Designing a minibinder against tRNA 2-selenouridine synthase

The target was tRNA 2-selenouridine synthase from Gammaproteobacteria, and the sequence used may represent one domain of it.

Target sequence: MQERHTEQDYRALLIADTPIIDVRAPIEFEQGAMPAAINLPLMNNDERAAVGTCYKQQGSDAALALGHKLVAGEIRQQRMDAWRAACLQNPQGILCCARGGQRSHIVQRWLHEAGIDYPLVDGGYKALRQTAIQATIELAQKPIVLIGGCTGSGKRC

Starting minibinder, 65 residues: NKIEEIVKLLVQLFKFEVKRKDEEYLKILIKALVSTAKEISDKDPEKAEILKKLAEKVKKILKEQ

Folding the sequences together gives this model.
Amino acid sequence: MQERHTEQDYRALLIADTPIIDVRAPIEFEQGAMPAAINLPLMNNDERAAVGTCYKQQGSDAALALGHKLVAGEIRQQRMDAWRAACLQNPQGILCCARGGQRSHIVQRWLHEAGIDYPLVDGGYKALRQTAIQATIELAQKPIVLIGGCTGSGKRC
Amino acid sequence: NKIEEIVKLLVQLFKFEVKRKDEEYLKILIKALVSTAKEISDKDPEKAEILKKLAEKVKKILKEQ
């Protein structure tokens, strides 16, 4: 059983300016993305819309099958080539989709089958966005406790 | 260094949401930037000034919406 590589330390990802391969559709990326992200979608806007409609009308199994049909053959190979190049250029990077859903897991699995082990953001863009918002609220409301006067050999409080 | 990490985080938070121009978020971000700048001003005035300048940039963006 292949071990999954996921990351949950969202604040560390923000602080490190971690390179992100964002596999969401372009319309999702345009509405909000991490600063270090590049958009290499699993599905383009039309394909995402078709799969989303299929999901609502026929359920998740049908939507998954349609997604695999749309992203197949030469289209899959072209997108795979782009992902491979980006992963090799960014060995410390990470995959991201909307909510830690199927899209990033599919790309991760395809990369693994091609010999590239690459982590993904557990919880996706939504988790990163929620972490950023929460951190902003916390910094706006609470004084920062600095340890400068109570550390070192002196140990003052 | 904790001051350095907090400043790096605030710079990333500025970059993250300025594009979306969410008015409520921008107001909270201004407060976070100003509050942090005040807190660290005695220990790292240079980084405090960076945060103050970022707060002014957010205020300008908010006025132009």

The site centred on a helical stretch of the target from Tyr125 to Ala140 and the loop after it. It also took in Leu14 and Ile15 on another helix, and loop residues Asp17 and Ala33 to Pro35. The binder faced this surface with two helices.

All structures and effects described here came from computation, and none was measured by experiment. Each mutant was made from the running best, initially the starting design, and compared with it.

1. What I40E did to predicted binding was reduce it sharply. The binder's Ile40, on helix 2, had only grazed target Leu146, yet the mutant could not be placed reliably on the target. So slight a contact hardly explains the loss; a charge here may have disturbed the binder's own hydrophobic packing. Ile40 stayed.

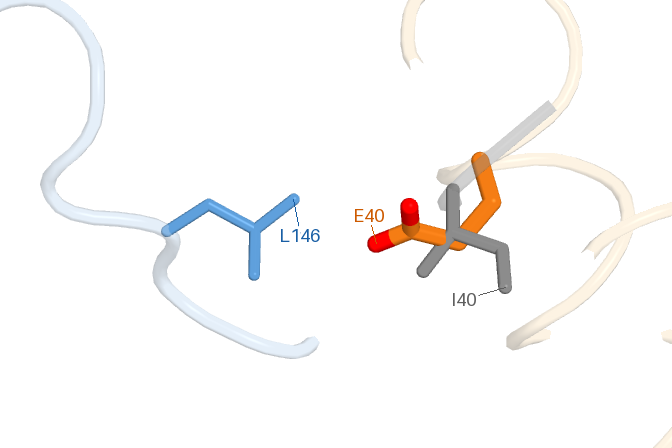
I40E overlaid on the earlier pose near target Leu146, with the old side chain gray, the new one orange and the target's residues blue. In every panel, a dashed line is a polar contact in that particular model; a bond that most other predictions lack is treated as absent in the text.

2. In a word, the prediction for L9A was worse. Leu9, on binder helix 1, had rested against target Leu14 and Ile15, and with alanine no dependable binding arrangement emerged. A methyl group was probably too small to fit this hydrophobic patch as leucine had, and the edit was dropped.

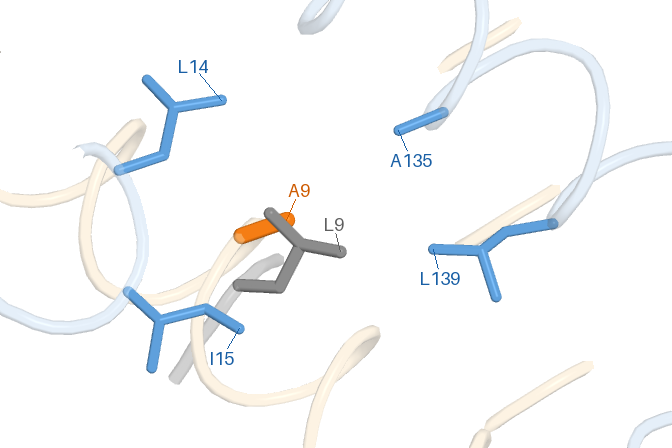
L9A overlaid on the earlier pose, with target Leu14, Ile15, Ala135 and Leu139.

3. For the mutant combining R20K and L29R, predicted affinity fell steeply. Binder Arg20, on helix 1, had sat near the like charge of target Arg129, while Leu29, on helix 2, had lain against target Thr136. The mutant's position on the target was uncertain. Lysine preserved the existing charge, so putting arginine into a packing position looked the likelier cause, though this pair could not separate the two. Neither edit was kept.

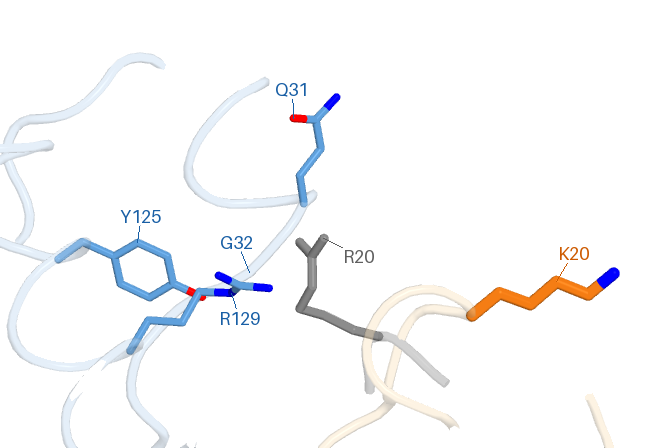
R20K overlaid on the earlier pose, with target Gln31, Gly32, Tyr125 and Arg129.

4. The S35W mutant was predicted to engage the target far less strongly than the running best did. Ser35, on binder helix 2, had been just within reach of target Leu139, and tryptophan left no convincing complex. There may have been no room for its large ring system, and serine was retained.

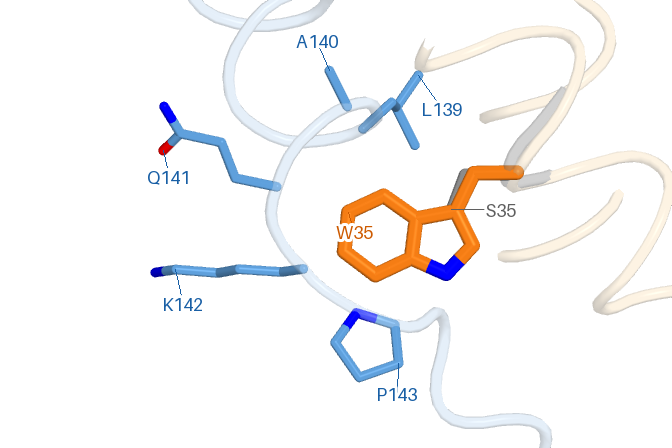
S35W overlaid on the earlier pose, beside target Leu139 through Pro143.

5. What L9F did to modelled binding was weaken it greatly. Where binder Leu9 had fitted against target Leu14 and Ile15, phenylalanine gave no trustworthy placement. Taken with L9A, this suggested that hydrophobicity alone was insufficient and that the patch suited leucine's size and shape. Leu9 remained.

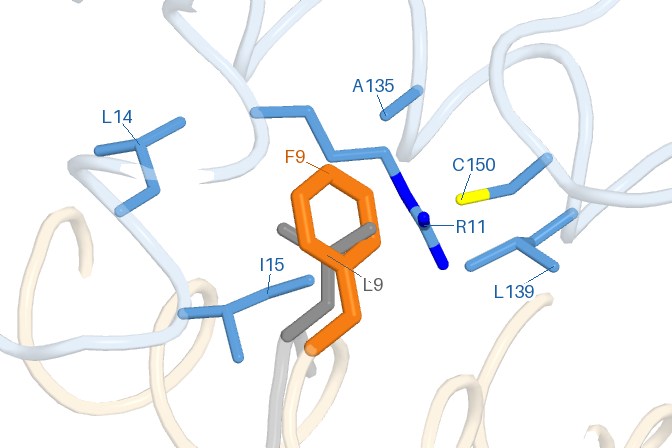
L9F with surrounding target residues, including Arg11, Leu14, Ile15 and Leu139.

6. Summed up briefly, the prediction for I28Y was far better. On binder helix 2, Ile28 had contacted target Thr136 and Ile137, whereas tyrosine lay against Ile137 and Ala140. Its broad ring plausibly covered more of the target helix, where the small alanine left room. The gain came although binder Phe16 lost contact with target Ala33, and this mutant became the running best.

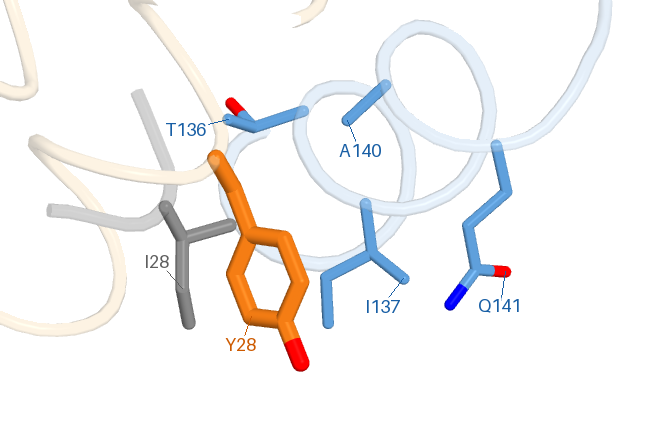
I28Y with target Thr136, Ile137, Ala140 and Gln141.

7. For the K2M mutant, computed affinity rose. In the running best, Lys2 at the start of binder helix 1 had leaned on target Ile147, while methionine made no consistent contact with the target. The contacts therefore did not explain the improvement. K2M was carried forward alongside I28Y.

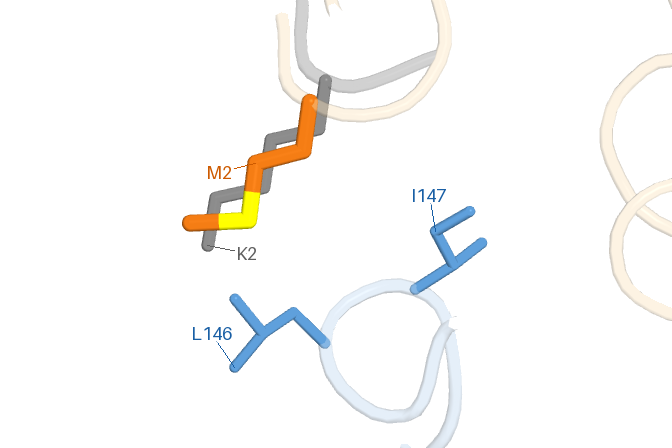
K2M with target Leu146 and Ile147.

8. The L13I mutant was expected to hold the target less strongly than the running best did. Leu13, on binder helix 1, had spanned target Ala132, Ala135 and Thr136, but isoleucine reached only Ala132, perhaps because it branches closer to the backbone. Elsewhere, binder Lys15 lost its salt bridge to target Asp17, and binder Arg20 and Tyr25 parted from target Ile133 and Ile137, respectively. New contacts from binder Ile6 to target Leu139, and from binder Phe16 to target Ala33 and Tyr125, apparently did not compensate. Leu13 was kept.

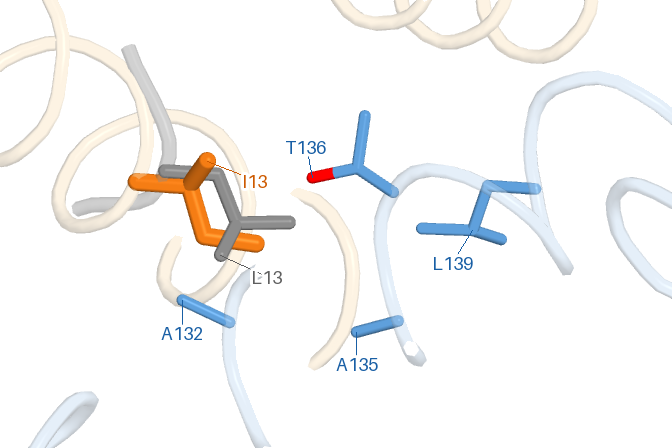
L13I with target Ala132, Ala135, Thr136 and Leu139.

9. What E5K did to predicted binding was cut it severely. Glu5, on binder helix 1, had only brushed target Ile15, yet the lysine mutant had no well-defined place on the target. That contact offered little explanation. Reversing the charge may have upset the local electrostatics, including the favorable effect of an acidic residue near a helix's amino end. The edit was discarded.

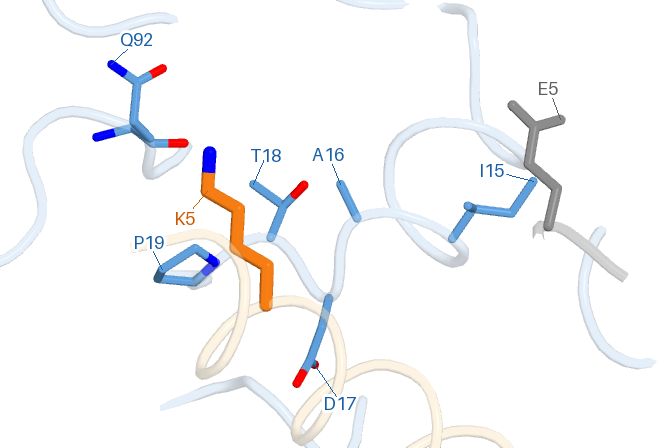
E5K overlaid on the earlier pose, with target Ile15 through Pro19 and Gln92.

10. In short, the prediction for L29R alone was far worse. Binder Leu29 had made only light contact with target Thr136 in the running best, and arginine left the complex uncertain. A long, charged side chain was probably hard to accommodate between binder helix 2 and the target helix. This edit could thus have accounted for the loss in mutant 3, though the effect of R20K remained unknown. Leucine stayed.

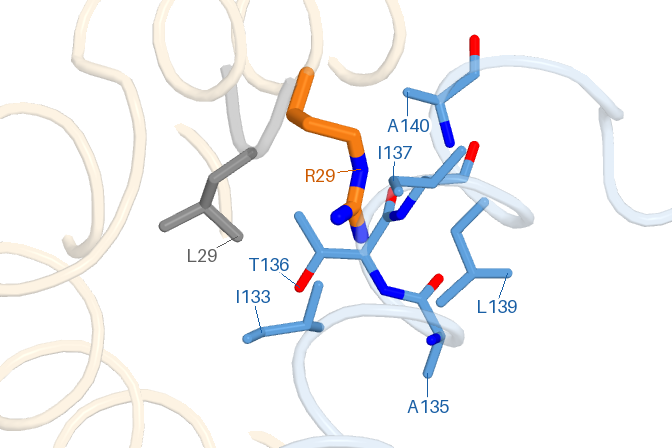
L29R overlaid on the earlier pose, near target residues including Ile133, Thr136 and Leu139.

11. For the mutant carrying I6A and Q12L, both on binder helix 1, modelled affinity dropped a long way. Ala6 still met target Ile144, as Ile6 had, and Leu12 kept glutamine's contacts with target Leu14 and Asp17. With the partners unchanged, the cause was unclear. Alanine may have buried less hydrophobic surface, or leucine may have been a poor neighbor for the charged aspartate. Neither edit was tested alone, and neither was kept.

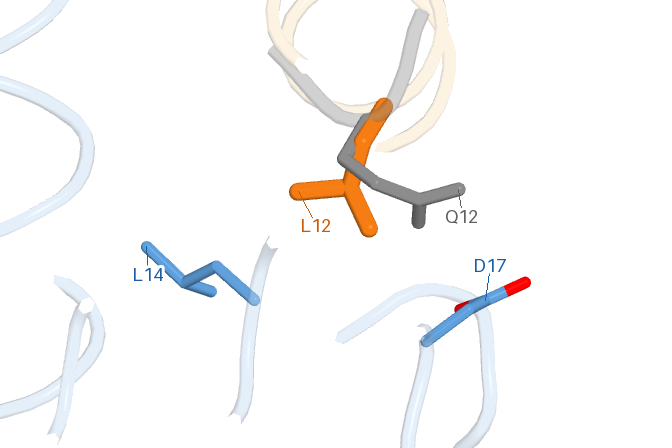
Q12L with target Leu14 and Asp17.

12. The mutant with K8I and K19I was predicted to engage the target much more weakly than the running best did. On binder helix 1, Lys8 had lain against target Ile15 and Lys19 had skimmed target Ala33. With both replaced, no reliable complex was obtained. Stiff, branched isoleucines may have suited these positions less than flexible, charged lysines, but the loss could not be assigned to either edit. Both lysines stayed.

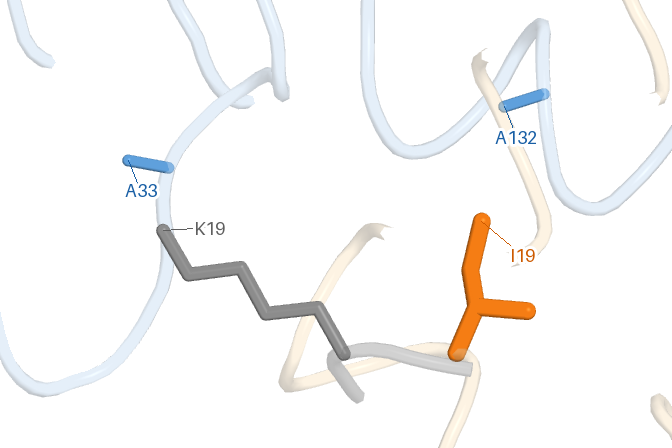
K19I overlaid on the earlier pose, with target Ala33 and Ala132.

13. What F16R did to computed binding was reduce it drastically. The ring of Phe16, on binder helix 1, had nestled among target Met34, Pro35, Arg129 and Ala132, and the arginine mutant could not be positioned with confidence. The edit likely gave up aromatic packing while bringing a positive charge close to target Arg129. It was not carried forward.

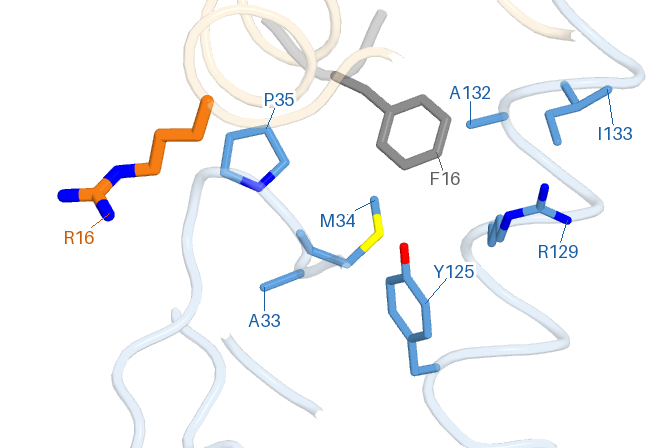
F16R overlaid on the earlier pose, among target residues including Met34, Pro35, Tyr125 and Arg129.

14. In a word, the prediction for Q12T together with F16Y was better. Binder Gln12 had touched target Leu14 and Asp17; threonine gave up Asp17, stayed against Leu14 and hydrogen-bonded to its backbone. Binder Tyr16 kept all of phenylalanine's partners, added target Ala33 and Tyr125, and formed a hydrogen bond with Tyr125. Binder Arg20 lost contact with target Ile133. Both new hydroxyl groups seemed to have found partners, but their separate contributions were unknown. The pair joined the running best.

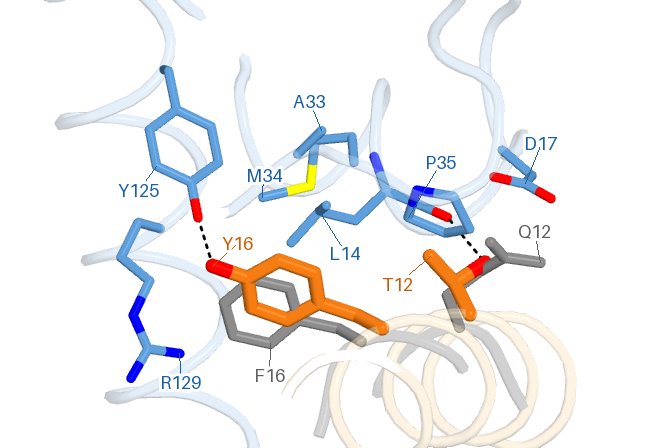
Q12T and F16Y with target residues including Leu14, Asp17, Met34, Tyr125 and Arg129.

15. For the E5D mutant, predicted affinity stayed about level. Binder Glu5 now rested against target Ile15, and aspartate did the same. Set beside E5K, this suggested that charge mattered more here than side-chain length. The running best kept Glu5.

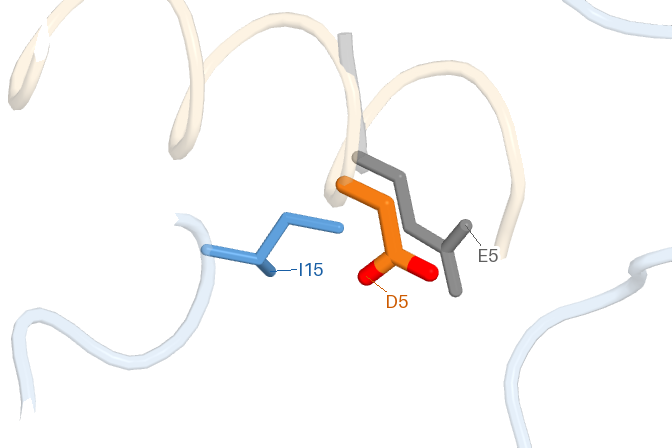
E5D with target Ile15.

16. The K31I mutant was modelled as engaging the target less strongly than the running best did. On binder helix 2, lysine and isoleucine both contacted target Ala140, so the contacts did not account for the decline. Lysine may have been better able to pack with its stem while leaving its charged tip in water. It was retained.

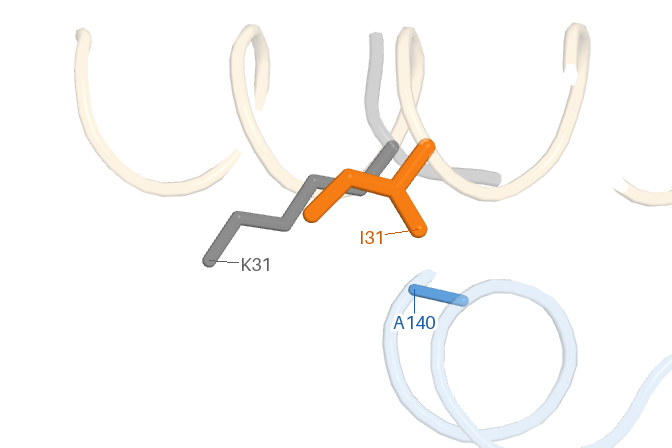
K31I with target Ala140.

The best design overall was mutant 14, which carried K2M, Q12T, F16Y and I28Y. Its predicted binding was far better than that of the starting design, and its interface was modelled with confidence.

Final sequence: NMIEEIVKLLVTLFKYEVKRKDEEYLKYLIKALVSTAKEISDKDPEKAEILKKLAEKVKKILKEQ

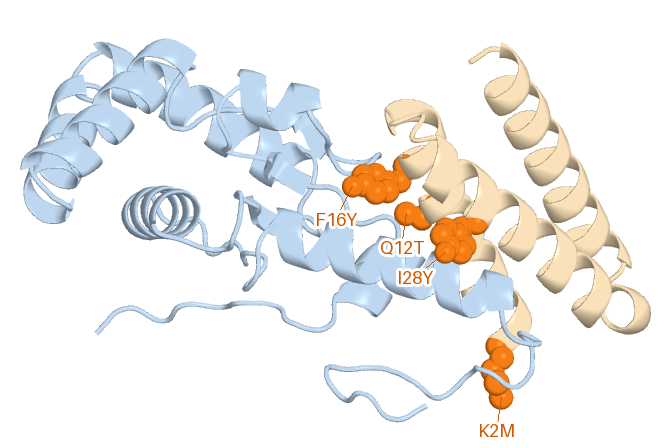
The whole final complex, with the target pale blue, the binder pale orange and the side chains from K2M, Q12T, F16Y and I28Y as orange spheres.

For this target, the predictions favored closely fitted hydrophobic side chains supported by a few polar contacts. On binder helix 1, that meant leucine at position 9 against target Leu14 and Ile15, and leucine at 13 against target Ala132, Ala135 and Thr136. Binder Thr12 and Tyr16 were favored as a pair, hydrogen-bonding to the target's Leu14 backbone and Tyr125. On helix 2, tyrosine at 28, lying over target Ile137 and Ala140, gave the largest predicted gain. Binder position 5 accepted either acidic residue, and methionine was preferred to lysine at 2 for no evident reason.

The predictions disfavored arginine at binder positions 16 and 29, lysine at 5, glutamate at 40, tryptophan at 35, alanine or phenylalanine at 9, and isoleucine at 13 or 31. On the weaker evidence of paired edits, they also favored leaving the binder's Ile6, Lys8 and Lys19 in place and keeping position 12 polar.